The target is a DUF1018 domain-containing protein from Betaproteobacteria: MATREQYYALIHLGAARLGHKEDADYRAWLESLTGKRSCKECSEAELASLVTTLRACNALENPRLKGVKGGIGQGDRPTEPQWRLANELCRQLDMTGCDDARFAAFAKRNAKVDHPRFLTKESMRLLIAALIAWKNNLKAKKTQSTSDSEGKSS

The starting design is a 68-residue minibinder: QNLPAYEEGGLRKVLVRVDGVWYNGYLLSAPYRDKKGRIRYHVLVFYDDEEPPEILYVPEENVRPAPQ

Co-folded model of the target and the binder:
């Protein structure tokens, strides 16, 4: 967890990178996001949310995407086989496919893209690995529930 | 502690420490080295049955092999 002072420094740095260097511009920007004109008035949850937003806008380094080439939004698009596999995995997770709002939310939360069309080959590879792991975890839970009634587990 | 190597087509079950609590998860990537040479992983973490799992980027000391 970052300290309040660390949050203040990150938020000022990120806002400046978005062009809000003047005090009036900074305060208007902060107020538009939080309803408050000073970071000192923000809760720790609000400060963390601001940092998350700044990372999603590439105003700060995003540690969740570190080590993934292409980053948010600008790399090569996913391949057709990646889309087909992701669609199938989504259906196995009881979604309609990659056009399901739940997949869009998952991609936004975890790959920091506003829409799946902005995924890259690298970010999609990470999401596919996560979808497979998610499917495997749900399958194990279903087997465990059934096995409890049958007295079998692995 | 040595983690199992990430294998092609296979995801490894792991335990992931978040805020002092160990959660079930899966290893999603081979190790990455940051600028300071510290090893980090992408992991999928299952906090609660009612919440979608989350991808995290964590230091190696927060990841352990899970029982098979």
């Amino acid at each position: 967890m970052a300290t309040r002072e660390q949050y203040y420094a990150l938020i000022h740095l990120g806002a400046a990178r978005l062009g809000h260097k003047e005090d009036a511009d900074y305060r208007a920007w902060l107020e538009s996001l939080t309803g408050k004109r000073s970071c000192k008035e923000c809760s720790e949850a609000e400060l963390a949310s601001l940092v998350t937003t700044l990372r999603a806008c590439n105003a700060l380094e995003n540690p969740r995407l570190k080590g993934v080439k292409g980053g948010i939004g600008q790399g090569d698009r996913p391949t057709e086989p990646q889309w087909r596999l992701a669609n199938e995995l989504c259906r196995q997770l009881d979604m309609t496919g990659c056009d399901d709002a739940r997949f869009a939310a998952f991609a936004k939360r975890n790959a920091k893209v506003d829409h799946p069309r902005f995924l890259t080959k690298e970010s999609m590879r990470l999401l596919i690995a996560a979808l497979i792991a998610w499917k495997n975890n749900l399958k194990a839970k279903k087997t465990q529930s059934t096995s409890d009634s049958e007295g079998k587990s692995s | 502690q040595n983690l199992p190597a990430y294998e092609e087509g296979g995801l490894r079950k792991v335990l992931v420490r978040v805020d002092g609590v160990w959660y079930n998860g899966y290893l999603l990537s081979a190790p990455y080295r940051d600028k300071k040479g510290r090893i980090r992983y992408h992991v999928l973490v299952f906090y609660d049955d009612e919440e979608p799992p989350e991808i995290l980027y964590v230091p190696e000391e927060n990841v352990r092999p899970a029982p098979q």

The site lies on the target's helices, between F106 and K141. Target L126, A129, A130, I132, A133 and W134 form a nonpolar surface, bordered by the polar N110, N136 and N137 and the charged R109 and K141. The starting binder covers it with strand residues Y26, H42, L44, F46 and I55, joined by loop residues L11, L28, P52 and P53, while binder D49 forms a salt bridge with target K141.

Nothing here is assayed; all structures and effects on binding are model predictions. Each variant is built on the best design so far, called the parent, and compared with it. Edits are always in the binder.

The first variant carries L11P, in a loop where the leucine rests against target A129, I132 and A133. As a result of L11P, predicted affinity toward the target is gained. Proline touches the same residues, while binder P52 loses its contact with target W134. The contacts do not explain the gain, though proline restricts the backbone and may steady the loop. This variant becomes the parent.

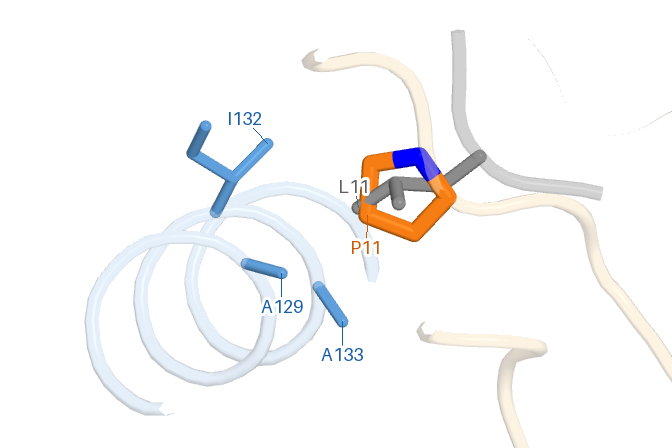
L11P beside target A129, I132 and A133, with the old side chain in gray, the new one in orange and target residues in blue. Each close-up shows one of several predicted models, with close polar atoms joined by dashes; some don't hold up in repeat predictions, and the text doesn't count them.

P53V changes a loop proline that lies against target W134. The predicted outcome of P53V is a large loss of binding. The variant cannot be placed on the target with confidence, so its contacts are unknown. Valine is also nonpolar and similar in size, which suggests that the ring itself matters, either for its fit against tryptophan or for the backbone shape it imposes. P53 stays.

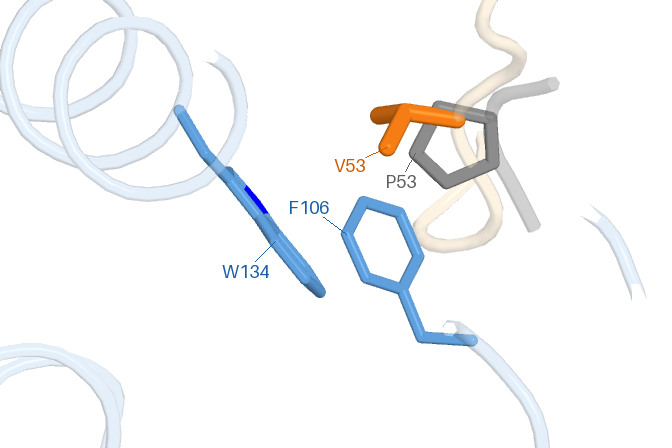
P53V with target F106 and W134.

E7D shortens an acidic loop residue that has no lasting contact with the target. For this binder, E7D is predicted to be roughly binding-neutral. Aspartate makes no steady contact either, although binder D19 now touches target L60. Keeping the same charge at a position off the interface probably changes little. The edit is not carried forward.

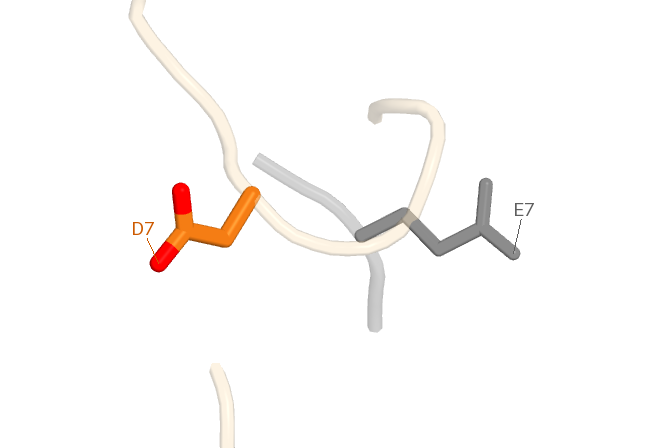
E7D, with the old binder overlaid on the new pose and no target residue near enough to draw.

L28F puts an aromatic ring in place of a loop leucine that sits on target L126, A129 and A130. As a result of L28F, modelled affinity falls. No reliable bound arrangement emerges. Alanines let a partner come close to the helix backbone, so there may be room for leucine here but not for a larger, rigid ring. The parent keeps L28.

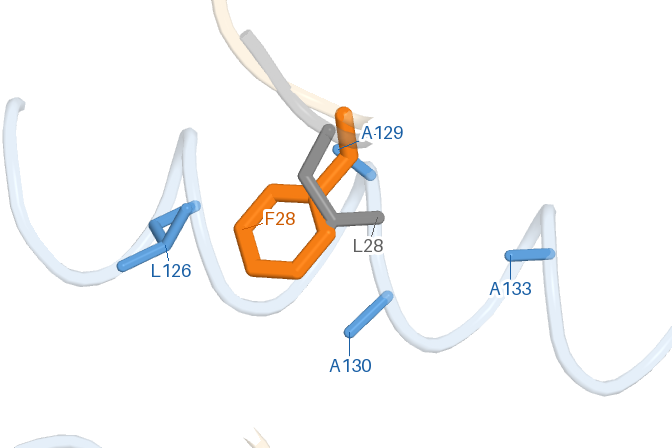
L28F overlaid on the parent's pose, with target L126, A129, A130 and A133.

Y57S removes a ring from strand 5. This tyrosine touches target K66 in the starting design but has no steady partner in the parent. The computed outcome of Y57S is no real change in binding. Serine also finds no partner. The binder shifts, bringing its P52 back against target W134 and taking its L28 and I55 off target L126. The ring appears dispensable in this parent, but the edit is not kept.

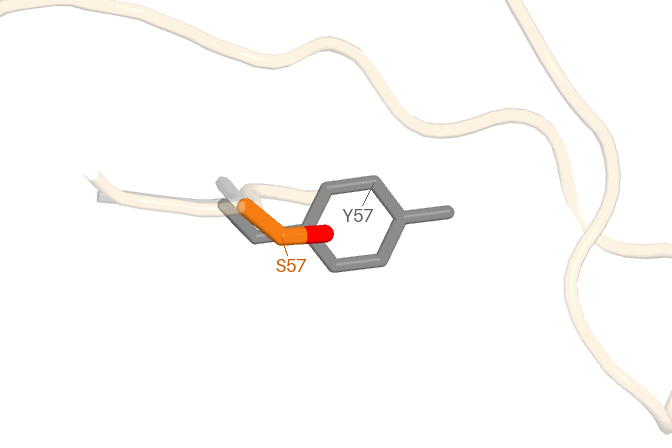
Y57S, with no target residue close enough to be shown.

K13E+L44Q+E54D alters three strands. Binder K13, on strand 1, only grazes target A140. L44, on strand 4, nestles among target F106, A130, A133 and W134, and E54, on strand 5, lies along target R109 and forms a salt bridge with it. For this binder, the combination is predicted to hinder binding. The complex is too uncertain for contacts to be read. A polar amide in the nonpolar surroundings of position 44 is a plausible cause, but the charge reversal and the shorter acid could also contribute. None of the edits is retained.

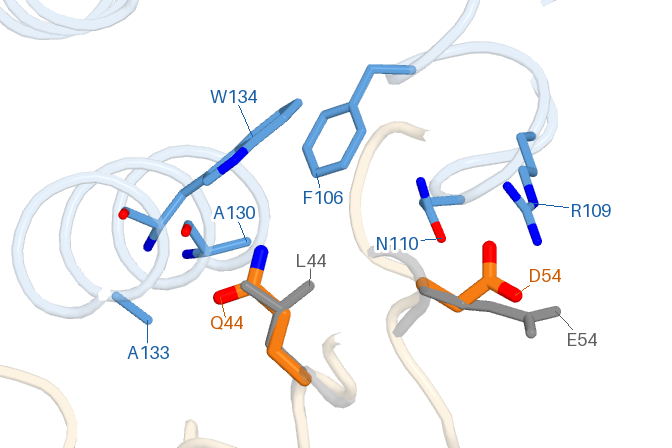
L44Q and E54D overlaid on the parent's pose, with target F106, R109, N110, A130, A133 and W134.

Y26L replaces a strand 2 tyrosine that covers target A133, N136 and N137 and hydrogen-bonds to the backbone of N137. As a result of Y26L, predicted affinity drops sharply. The model finds no convincing placement for the variant. Leucine keeps some nonpolar bulk but lacks the reach, flat face and hydroxyl that probably suit this partly polar stretch of helix. The parent is unchanged.

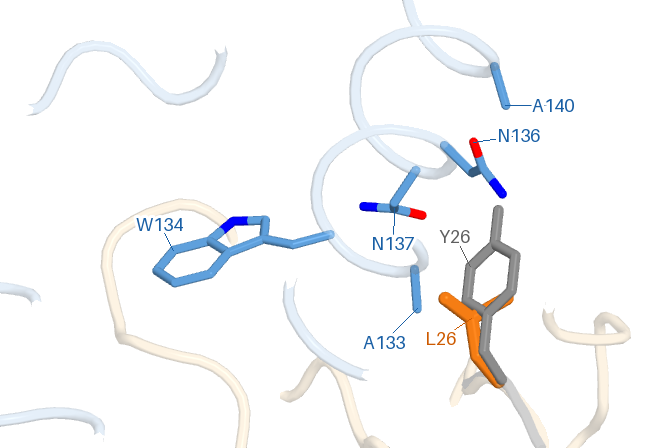
Y26L overlaid on the parent's pose, with target A133, W134, N136, N137 and A140.

Y26F+H42F+F46L removes the hydroxyl from that same tyrosine and changes two residues on strand 4: H42, which touches target L126, and F46, which lies against target W134 and N137. The expected outcome of these edits is a large loss of binding. No trustworthy pose is obtained. Phenylalanine at 26 cannot make the side-chain hydrogen bond, position 42 loses its polarity, and position 46 loses an aromatic partner for the tryptophan. Any of these may matter, and the variant does not separate them. All are set aside.

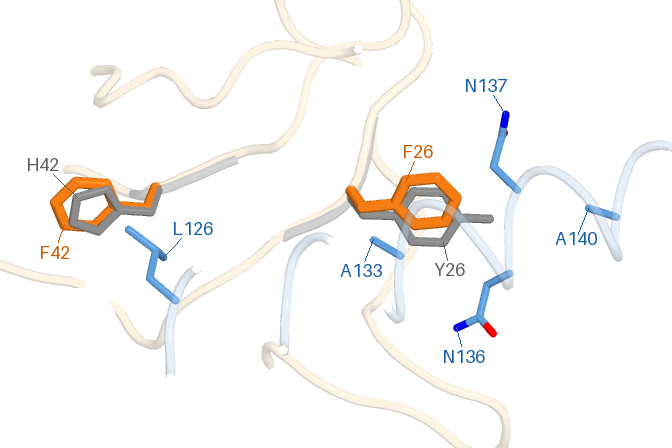
Y26F and H42F overlaid on the parent's pose, with target L126, A133, N136, N137 and A140.

E54Q takes the charge off the strand 5 glutamate that pairs with target R109. For this binder, E54Q is about binding-neutral in the model. Glutamine still lies against target R109, without the salt bridge. The charge pair therefore seems to add little, as is common when water competes for both partners. The parent keeps E54.

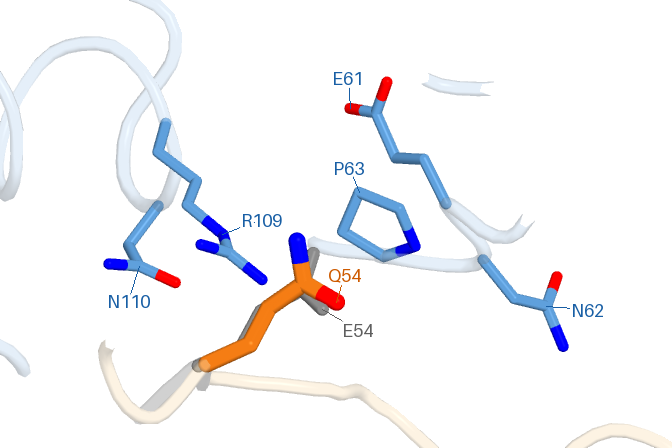
E54Q, with the old binder overlaid on the new pose, near target E61, N62, P63, R109 and N110.

Y26N puts a small amide on strand 2, where tyrosine spans target A133, N136 and N137. As a result of Y26N, computed affinity is reduced. Asparagine reaches only target A133, and the binder moves so that its P52 makes a backbone hydrogen bond to target R109. With leucine also falling short, the likely reading is that neither polarity nor nonpolar bulk alone replaces a long aromatic side chain with a polar tip. Y26 stays.

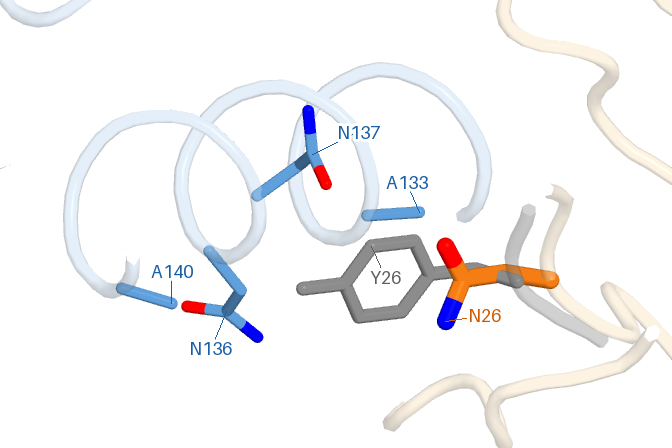
Y26N with target A133, N136, N137 and A140.

L56A trims a strand 5 leucine that has no stable contact with the target. The predicted outcome of L56A is a large gain in binding. Alanine now touches target P63. Binder V18 also settles against target E61 and P63, and binder D19 gains a backbone hydrogen bond to target E61. The smaller side chain may make room for this segment of the target, which lies outside the main helical site, to draw alongside the binder. This variant, carrying L11P+L56A, becomes the parent.

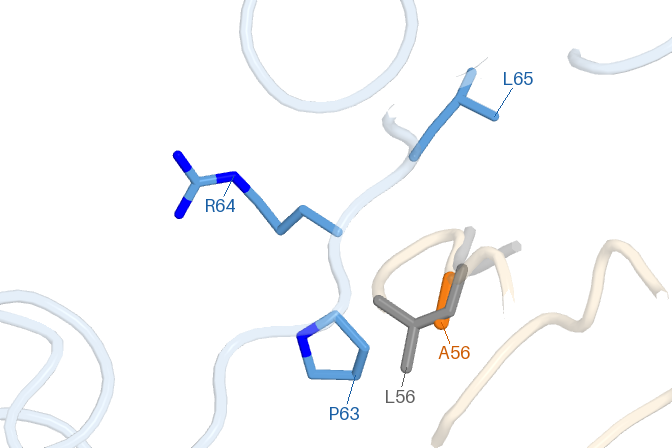
L56A, with the old binder overlaid on the new pose, beside target P63, R64 and L65.

P11L+A56V+Y57S restores the starting loop leucine and alters two neighbors on strand 5. In the parent, P11 touches target I132 and A133, A56 touches target P63, and the backbone of Y57 hydrogen-bonds to the backbone of that proline. For this binder, the set is predicted to hinder binding strongly. L11 keeps the contacts of P11, but the pose changes. V56 and S57 have no steady partners, and binder V18 and D19 lose their hold on the target's E61 to P63 segment. Branched valine may crowd that segment, and undoing L11P may add to the cost. Y57S, neutral earlier, need not be neutral in this setting. The parent stands.

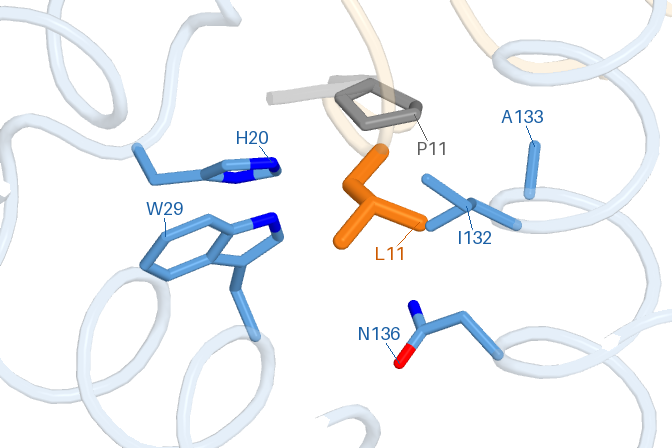
P11L, with the old binder overlaid on the new pose, among target H20, W29, I132, A133 and N136.

Y26L+Y47N+I55Q changes three residues in contact with the target. Binder Y26 covers target A133, N136 and N137, and loop residue Y47 leans on target R55. Binder I55, on strand 5, sits against target L65, N110, L126 and A130, with backbone hydrogen bonds to L65 and N110. As a result of these edits, much of the predicted affinity is lost. No dependable complex is modelled. Y26L alone is very costly in an earlier parent and could account for this, so the cost of the other edits is unknown, although glutamine looks poorly matched to the mostly nonpolar neighbors of position 55. The variant is dropped.

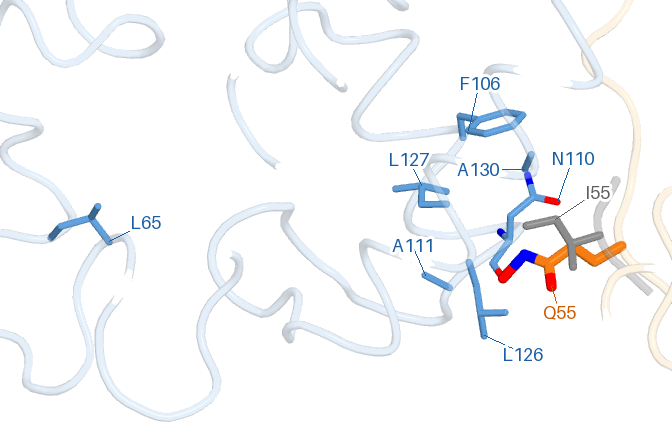
I55Q with target L65, F106, N110, A111, L126, L127 and A130.

P11I+V21R+H42K changes the loop proline and adds two positive side chains. Binder P11 rests on target I132 and A133, V21 on strand 2 meets target A2, Q6 and L10, and H42 touches target L65 and L126. The modelled outcome of this combination is a gain in binding. I11 only brushes target I132 and N136, R21 has no steady contact, and K42 lies against target L126. The binder repositions, so that its G10 makes a backbone hydrogen bond to target N136 while its V18 and D19 leave target E61 and P63. The new seating may suit the helices better, but the contacts alone do not account for the gain, and this variant cannot assign it to one edit. It becomes the parent.

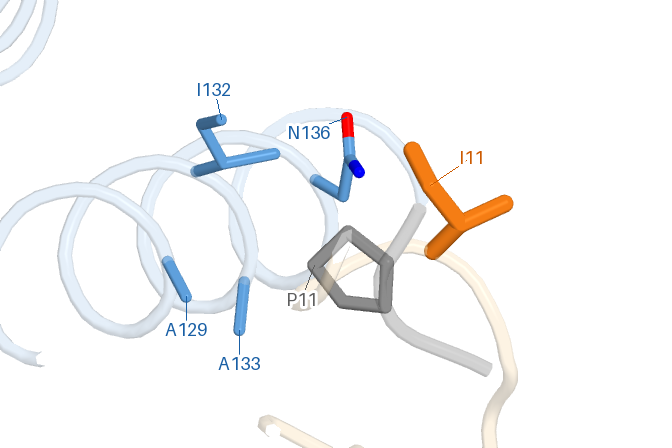
P11I with target A129, I132, A133 and N136.

K42H reverses just one of those edits, at the strand 4 lysine that touches target L126. For this binder, K42H is expected to hinder binding severely. Histidine still touches target L126, but the binder shifts: its I11 settles onto target A129 and I132, and its G10 loses the hydrogen bond to target N136. Lysine thus matters to the prediction in this background. Its long, flexible chain or its charge may support the parent's seating, though the local contact does not show how. K42 stays.

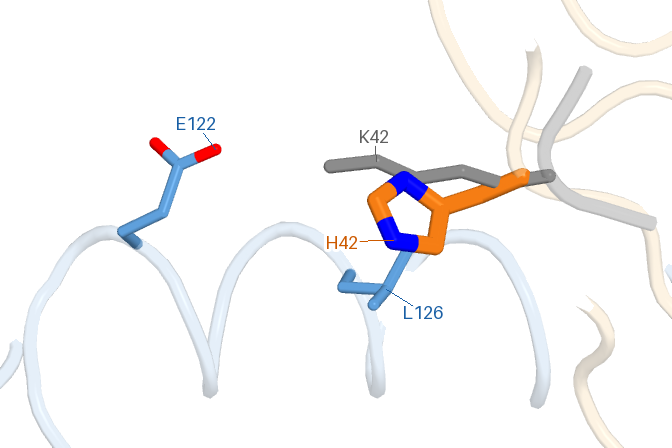
K42H with target E122 and L126.

G10M+I11M+R21K changes the loop glycine whose backbone bonds to target N136, the isoleucine that skims target I132 and N136, and an arginine with no steady partner. As a result of these edits, predicted affinity falls steeply. M11 lies on target A129, I132 and A133, while M10 and K21 make no lasting contact. Binder Y26 loses target N136 and N137, and binder L28 trades its contact with target A129 for a backbone hydrogen bond to target R125. Binder K42 gains a salt bridge with target E122 but also comes near the like charge of R125. A bulkier, less flexible loop may lift Y26 from the asparagines, although no edit is tested alone. The parent is retained.

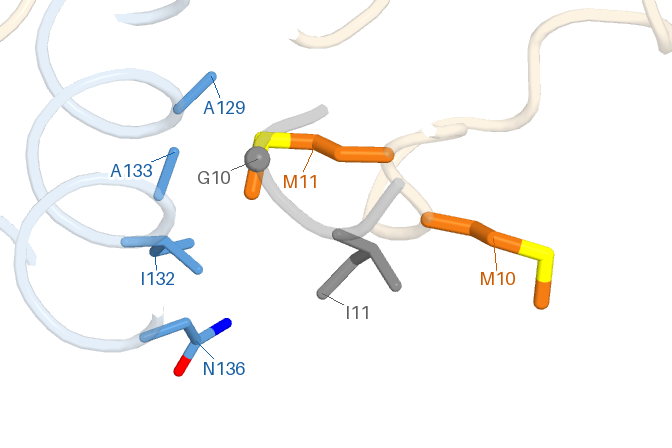
I11M and G10M with target A129, I132, A133 and N136.

The best design overall is the parent produced by P11I+V21R+H42K. It differs from the start by L11I+V21R+H42K+L56A and is predicted to bind far better, with a confidently modelled interface.

Its sequence is: QNLPAYEEGGIRKVLVRVDGRWYNGYLLSAPYRDKKGRIRYKVLVFYDDEEPPEIAYVPEENVRPAPQ

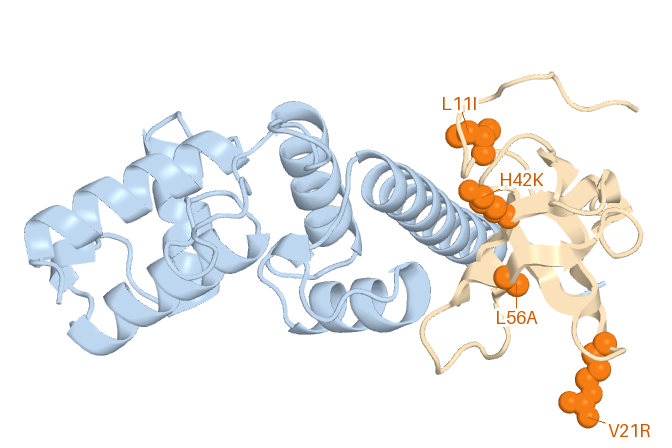
The whole final complex, with the target in pale blue, the binder in pale orange and the side chains that differ from the start as orange spheres.

Against this target, the predictions favor a close nonpolar fit over the helical surface from L126 to W134. Binder L28, L44 and I55 supply aliphatic side chains around target A130, while binder F46, P52 and P53 gather around target W134. Single edits support leucine over phenylalanine at 28, proline over valine at 53, and tyrosine over leucine or asparagine at 26, where the ring reaches across target A133, N136 and N137. The case for binder L44, F46 and I55 is less direct, resting on their contacts and on combined edits.

At the rim, the favored design has backbone hydrogen bonds from binder G10 to target N136 and from binder I55 to target N110. It has alanine at 56 and lysine at 42, the latter strongly preferred to histidine alongside I11 and R21. Binder D49 and E54 pair with target K141 and R109, though the charge at 54 appears optional and that at 49 is untested. Proline is preferred to leucine at 11 in the starting design, but isoleucine serves in the final one, and fuller contact there does not track with better predicted binding. The predictions argue against shortening Y26, enlarging L28 or giving up the ring of P53 and, more tentatively, against polar side chains at 44 and 55 or added bulk at 10 and 56.